The starting design is a nanobody modelled against YhbY, an RNA-binding protein involved in ribosome assembly. It lies across two of the target's helices and the loops beside them.

Target: MKLIAKQRQFLKGLGHSLKPVIQVGKDGLSESVLSSISKALDDHELIKINVLETADLDRKIAPQLLASAVNAEVVQTLGRKILLFRRNKKKPKIQLPDTPELKDTREK

Starting design: QVQLQESGGGLVQAGGSLRLSCAAAGRTDSIIFMGWFRQAPGKEREFVGTMIWITGETYYADSVKGRFIISRDNAKNTVYLQMNSLKPEDTAVYYCAALAPIPDTSGIHYYWGQGTQVTVSS

In silico complex, binder last:
Amino acid sequence: MKLIAKQRQFLKGLGHSLKPVIQVGKDGLSESVLSSISKALDDHELIKINVLETADLDRKIAPQLLASAVNAEVVQTLGRKILLFRRNKKKPKIQLPDTPELKDTREK
Amino acid sequence: QVQLQESGGGLVQAGGSLRLSCAAAGRTDSIIFMGWFRQAPGKEREFVGTMIWITGETYYADSVKGRFIISRDNAKNTVYLQMNSLKPEDTAVYYCAALAPIPDTSGIHYYWGQGTQVTVSS
């Protein structure tokens, strides 16, 4: 699912006060870490994660790499903190602006 | 449901070069990453580098940055690891890895090759 600008700004606002729920360290691209992130996205849709200095991931690339791995959108990056969003189509948690239903189309 | 085949490992002197290849077969249309991990004796498997398949962007562990180069042949679903300026510390079994979603779930899974030995002698 692709977020439009209004939705992205809305999620930034919701995410401002969130604390990181997952610390990404040395095992950052492991199946275990990625599955934990995916599970947290299923449970909350919007999560913040922290990429530790011990992670063997370049801080500039880690946001897109991790988001791509779990099929999520990067909402915001602030230092080592990354705000990720993934809609739970079966059990939506967050009401996005301008989404009476799905915004993405399968033709795209 | 991705099968990976590595090739190109071997014995090389320090300062030398090797090129590893990894060909993907099966359900390759959903691959997120293709890349490389390695495992030295007595150590845990560690990240070497990867390419985001859809964008072609590459990412490397600090220990190999500037020496190792990942490239691809999209027509053959093949990723390469060019290893230059090899050091004895690079001695390991190198594994090709493909990250892909598990169909009909929210699960994510690495598919692994069998590994190819790279030995760097002093």

Residues are numbered sequentially along each chain, not by an antibody scheme. In the binder's CDR1, I32 and F33 rest on the target's A69, while Y59 in CDR2 covers the target's I61 and L65. CDR3 runs along the other helix, with hydrogen bonds from binder S106, H109 and Y110 reaching target residues between L29 and D42.

Every structure and outcome here is a computational prediction, not a measurement. Each mutant changes the best design so far and is compared with it.

Q: How is the S106N, Y110L mutant predicted to fare against the starting design?

A: Far worse, with no reliable placement on the target. Binder S106 had hydrogen-bonded to the target's S38 and D42, and Y110 to the backbone of target L29. Leucine's side chain cannot hydrogen-bond, and asparagine may be too long, but either change could be responsible.

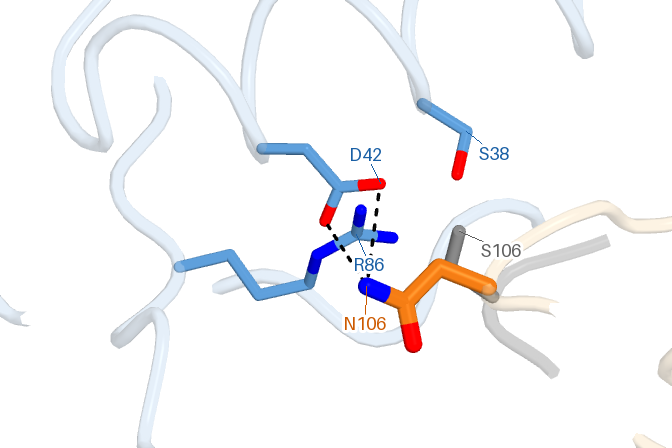
S106N beside target S38, D42 and R86, with the old side chain gray, the new one orange and target residues blue. Dashes in these pictures mark polar contacts in a single prediction; the text counts only contacts that most of the models share.

Q: Would I108T with Y110F help or hurt the predicted interaction?

A: Hurt, badly, leaving no trustworthy complex. Binder I108 had nestled against the target's S38 and V70, and threonine is smaller and more polar. Phenylalanine keeps the ring of Y110 but lacks its hydrogen-bonding hydroxyl.

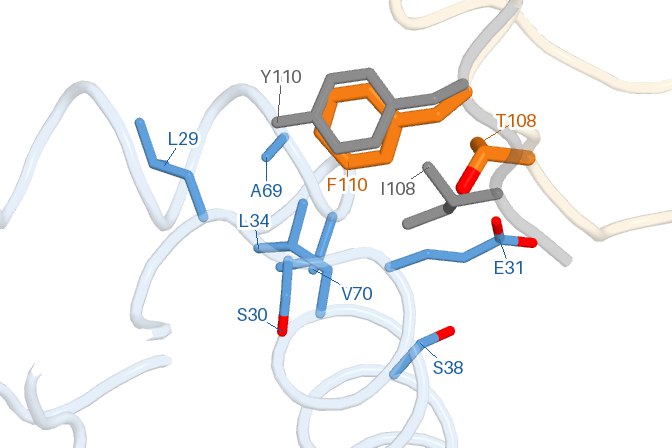
I108T and Y110F laid onto the earlier pose, near target L29, E31, S38 and V70.

Q: Is F33D with T50V likely to strengthen binding in the model?

A: No, it probably weakens it greatly, and the binder's position becomes uncertain. Binder F33 had covered the target's L65 and A69, a greasy patch unlikely to welcome a charge. T50 only grazed that leucine, though its role isn't tested separately.

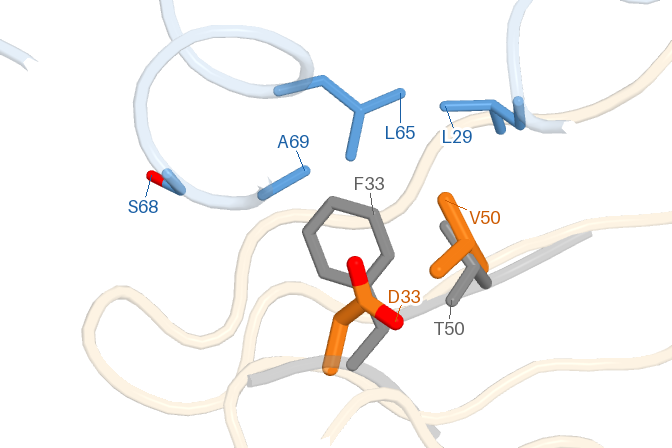
F33D and T50V laid onto the earlier pose, near target L65, S68 and A69.

Q: True or false: the I32N, Y110R mutant is predicted to outperform the starting design.

A: True, by a wide margin, and both changes carry forward. Binder N32 keeps isoleucine's contact with the target's A69 and adds a hydrogen bond to its backbone. R110 preserves the bond to target L29 and uses its own backbone to bond with target E31, whose negative charge may also suit arginine. Binder F33 now reaches the target's S68, while F47 leaves L29. The extra hydrogen bonds plausibly explain the gain, but neither change can claim it alone.

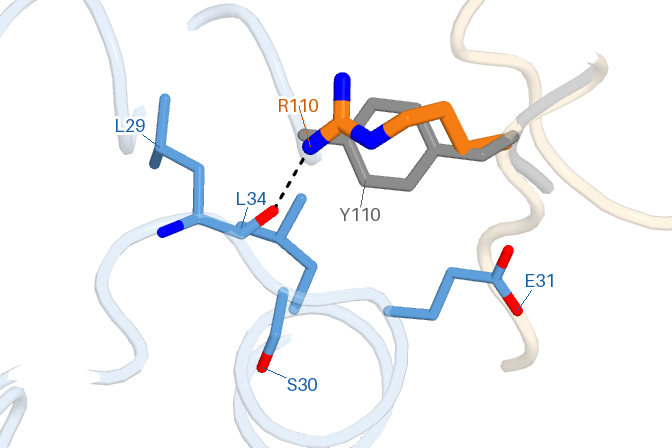
Y110R beside target L29, S30, E31 and L34.

Q: Up, down or flat: where does P101->R send predicted binding?

A: Sharply down, with no dependable docking. Binder P101 only brushed the target's N71, so lost contacts explain little. Proline may help shape CDR3 in this particular design.

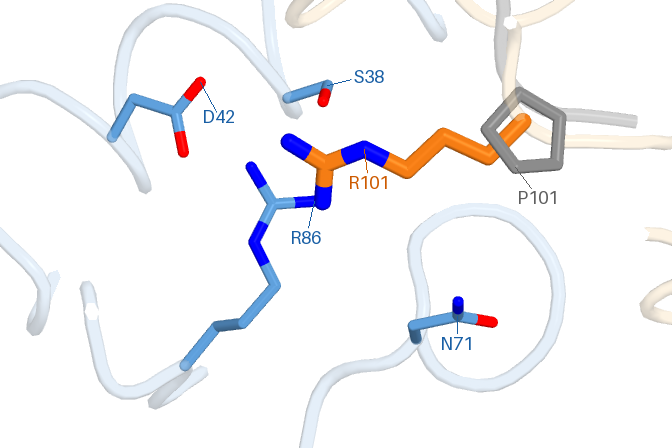
P101R with target S38, D42, N71 and R86.

Q: Does I108->V make this a better predicted binder?

A: No, a worse one. In the best design so far, binder I108 touches the target's L34, S38 and V70, and its backbone bonds to S35. Valine keeps L34 and the bond but loses S38 and V70. Being one carbon shorter, it apparently underfills the space between the helices.

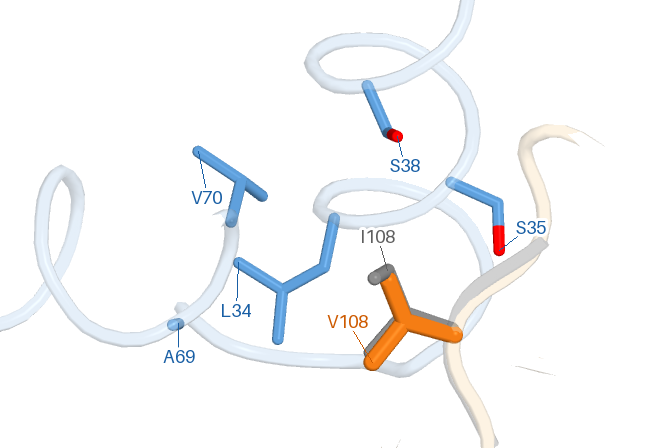
I108V among target L34, S35, S38 and V70.

Q: How does I108S with R110K compare in the prediction?

A: It fares far worse and finds no convincing fit. Serine is much smaller than the isoleucine lying against the target's L34 and V70. Lysine keeps the charge of binder R110, but may not reproduce its hydrogen bond to target L29.

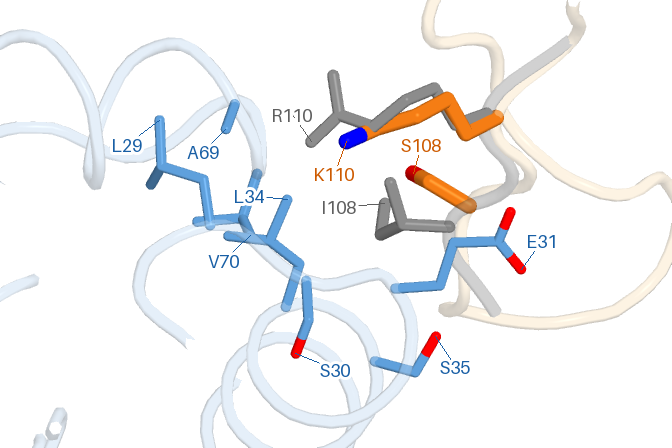
I108S and R110K laid onto the earlier pose, near target L29, E31, L34 and V70.

Q: Would F33I with L99M be expected to help or hurt?

A: Hurt, considerably. Binder I33 still meets the target's L65 and A69 but loses S68, while M99 keeps target L34 and loses A69. Binder T50 gains contact with target L65. These modest shifts don't readily explain so large a drop.

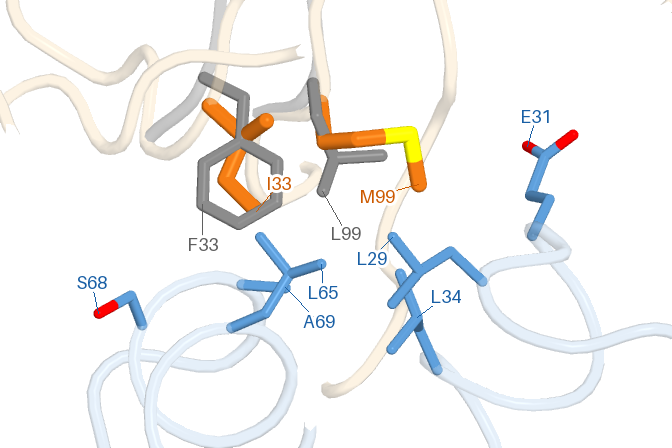
F33I and L99M near target L34, L65, S68 and A69.

Q: Is F33L with H109R likely to strengthen modelled binding?

A: Yes, and both changes join the best design so far. The contacts don't show why. Binder L33 holds the target's L65 and A69 but not S68, and L99 loses A69. R109 merely skims target E31, which histidine had hydrogen-bonded. Leucine may fit the patch more comfortably, or arginine may benefit from the nearby negative charge.

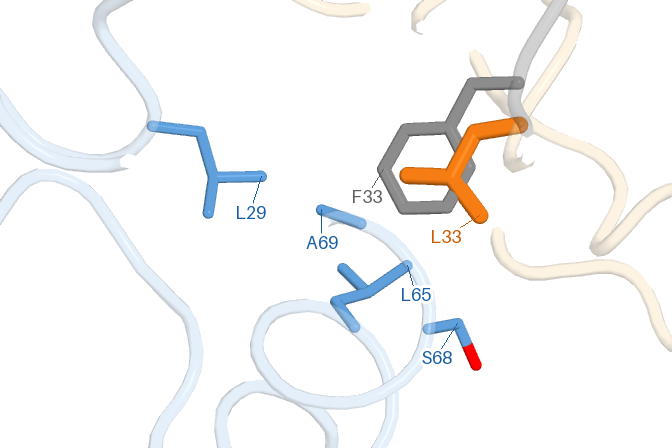
F33L beside target L29, L65, S68 and A69.

Q: True or false: R109Y with R110H would beat the best design so far in the model.

A: False, it falls far short, with no credible complex. The binder gives up both arginines beside the target's acidic E31. Rings were tolerated here in the starting design, so shape and hydrogen-bond reach may matter as well as charge.

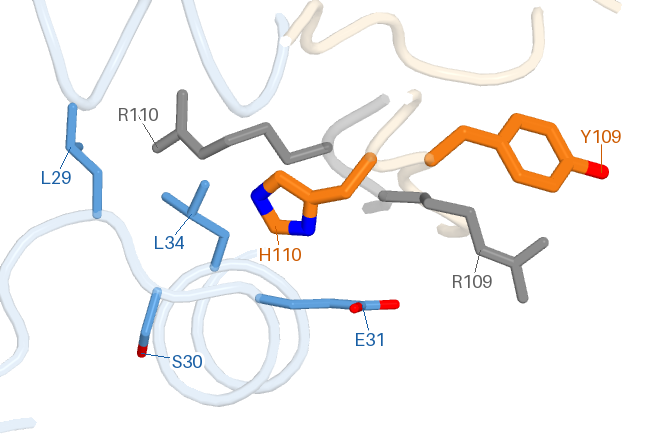
R110H and R109Y near target L29, S30, E31 and L34.

Q: Up, down or flat: what do I52P and I108W do to predicted binding?

A: Down, steeply, and the placement is unresolved. Binder I52 had leaned on the target's Q64 and S68, and proline could distort CDR2. Tryptophan may overcrowd isoleucine's niche among target L34, S38 and V70.

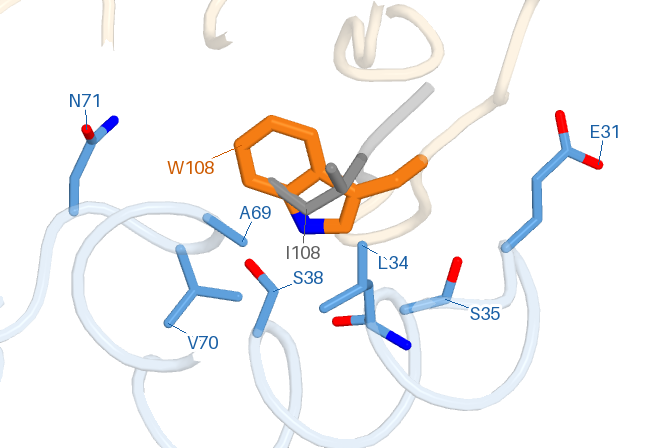
I108W among target L34, S35, S38 and V70.

Q: Do N32W and S106R make a better binder, as modelled?

A: No, a much worse one that cannot be placed with any certainty. Binder N32 had hydrogen-bonded to the target's A69, and S106 to S38 and D42 while touching K39. Both replacements are bulky, and crowding could outweigh any attraction between arginine and target D42.

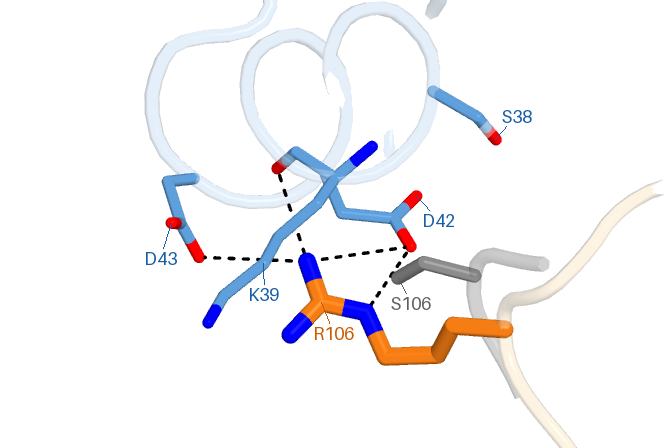
S106R beside target S38, K39, D42 and D43.

Q: How is the I108R, R110K mutant expected to fare?

A: Far worse, with no settled binding mode. Arginine at binder 108 brings a charge to the target's nonpolar L34 and V70, which is probably costly. Lysine at 110 again comes with a partner change, so its own effect remains unknown.

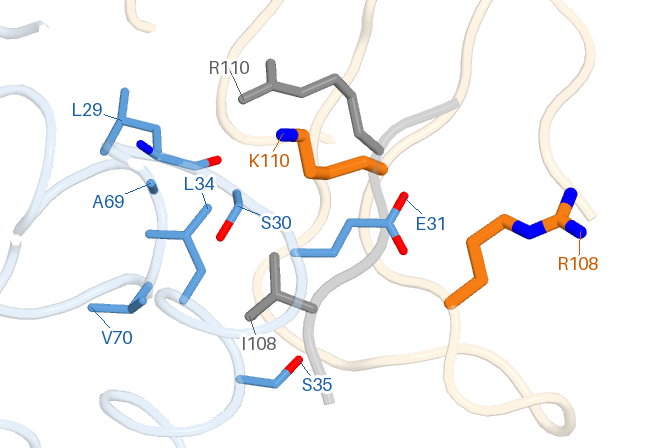
I108R and R110K laid onto the earlier pose, near target L29, E31, L34 and V70.

Q: Would N32D with L99F help or hurt in the prediction?

A: Hurt, severely, and no reliable arrangement emerges. Aspartate lacks the amide hydrogen that binder N32 presumably donates to the backbone of target A69. Phenylalanine may be too large where L99 met the target's L34.

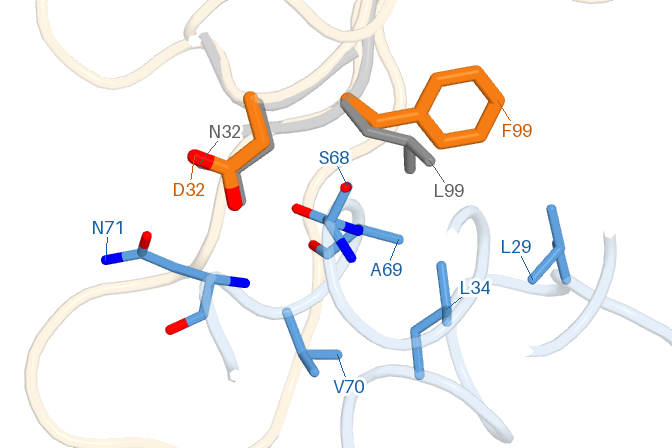
N32D and L99F laid onto the earlier pose, near target L34, S68, A69 and V70.

Q: Is G107->I likely to strengthen predicted binding?

A: Yes, and it carries forward. Like glycine, binder I107 hardly touches the target's S35. The gains come elsewhere: binder D104 forms a salt bridge with target K90, R109 forms one with E31, and S106 settles against S38. Replacing flexible glycine may steady CDR3 in a shape that suits its neighbours.

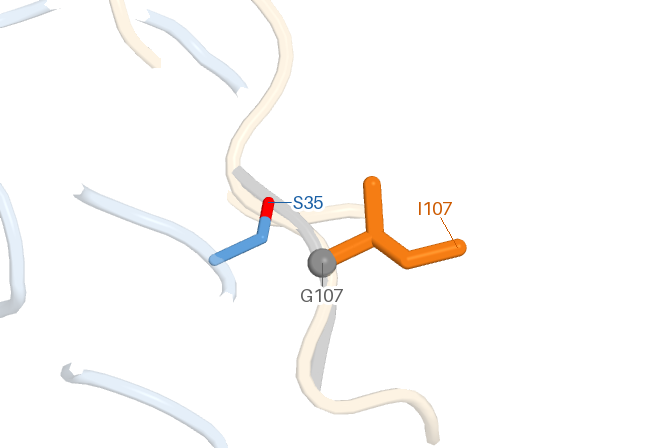
G107I beside target S35.

Q: True or false: I54Q with P101R is predicted to outperform the best design so far.

A: False, they roughly tie, and neither change is kept. Neither original residue had a lasting target contact. Binder Q54 now grazes the target's N71, while R101 forms a salt bridge with D42 but sits near the positive R86, effects that may cancel. The same arginine fared much worse earlier, so its effect seems to depend on the surrounding sequence.

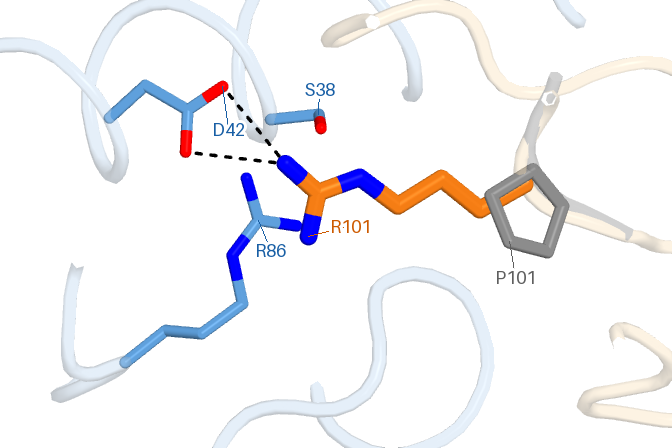
P101R near target S38, D42 and R86.

Q: Up, down or flat: how do L33V and T105Y affect computed binding?

A: Well down, and the binder docks differently. Binder position 33 leaves the target's L65 and A69 for F10. T105 had only brushed target D42, whereas Y105 lies against S17 and K19, pairing backbones with the latter. Valine may be too short for the original patch, though either change could drive the move.

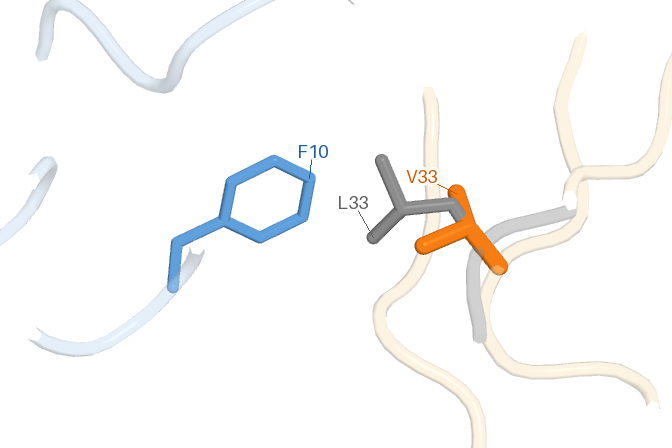
L33V beside target F10, with the old binder laid onto the new pose.

Q: Do N32P and Y59Q make a better predicted binder?

A: No, a far worse one. Binder P32 touches the target's S68 and loses the bond to A69. Q59 keeps target I61 but trades L65 for contact with L57 and D58 and bonds to the backbone of D56 and D58. Binder E57 also gains target I61, but I52 loses S68, D104 its salt bridge and S106 its bond to D42. The new contacts apparently cannot repay those losses.

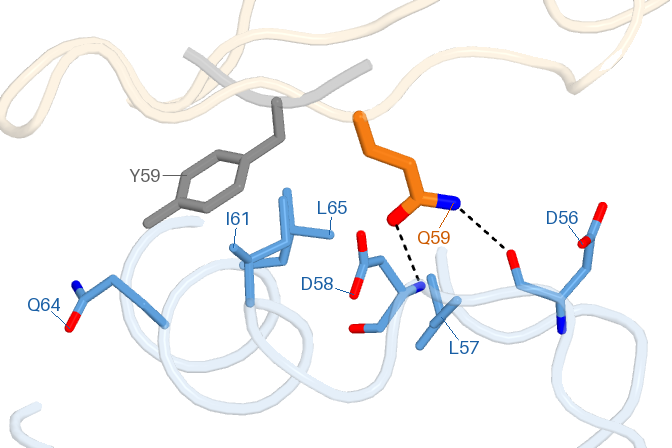
Y59Q among target D56, D58, I61 and L65.

Q: How does the D104G, R110I mutant fare in the model?

A: Far worse. Glycine removes the binder's salt bridge to target K90. I110 touches the target's S30 and keeps its backbone bond to E31, but loses the bond to L29. Binder Y59 slips from target L65 to Q64 and L99 loses L34, while L33 gains S68 and F47 gains I61. The missing polar links are plausible causes.

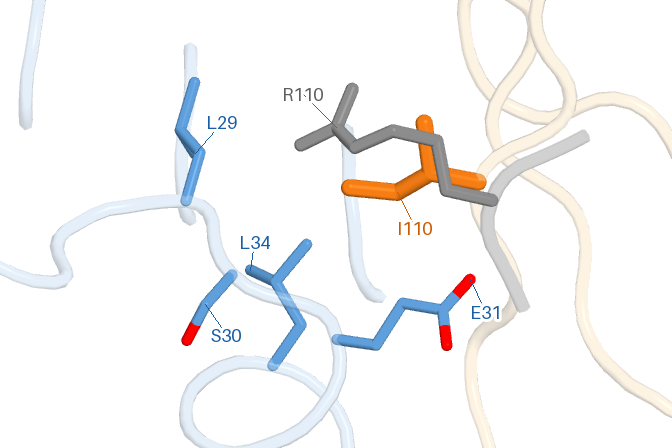
R110I beside target L29, S30, E31 and L34.

The best design overall carries I32->N, F33->L, G107->I, H109->R and Y110->R, and is predicted to bind far better than the start.

Final design: QVQLQESGGGLVQAGGSLRLSCAAAGRTDSINLMGWFRQAPGKEREFVGTMIWITGETYYADSVKGRFIISRDNAKNTVYLQMNSLKPEDTAVYYCAALAPIPDTSIIRRYWGQGTQVTVSS

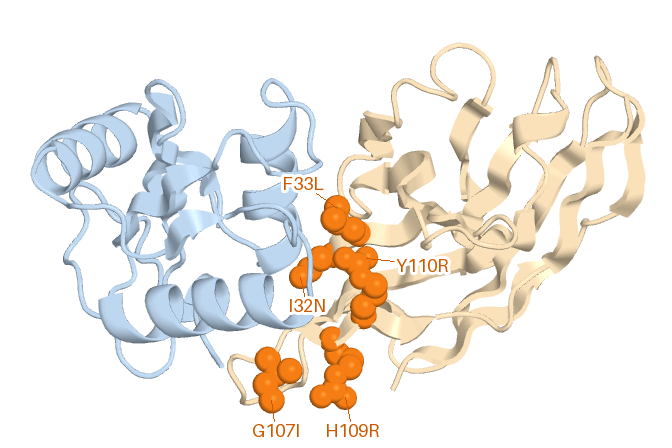
The final complex, target pale blue and binder pale orange, with side chains that differ from the start as orange spheres.

For this target, the predictions favor a well-fitted nonpolar centre. Isoleucine at binder 108 fills the space among the target's L34, S38 and V70, and even valine falls short. Binder L33 and Y59 cover the target's I61, L65 and A69 patch, with L99 on L34 and I52 on S68.

Around that centre they favor precise polar contacts: binder N32 to the backbone of target A69, a small S106 to S38 and D42, and an acidic D104 to K90. Arginine at binder 109 pairs with target E31, and arginine at 110 bonds to the backbone of L29. Isoleucine in place of glycine at 107 seems to help indirectly.

The predictions discourage small, charged or oversized residues at binder 108, charged or beta-branched ones at 33, added bulk at 32, 99 and 106, and side chains at 110 that cannot reach the target's L29 backbone with a hydrogen bond. Most of these warnings come from paired changes, so they are less certain than the preferences for isoleucine over valine at 108 and over glycine at 107.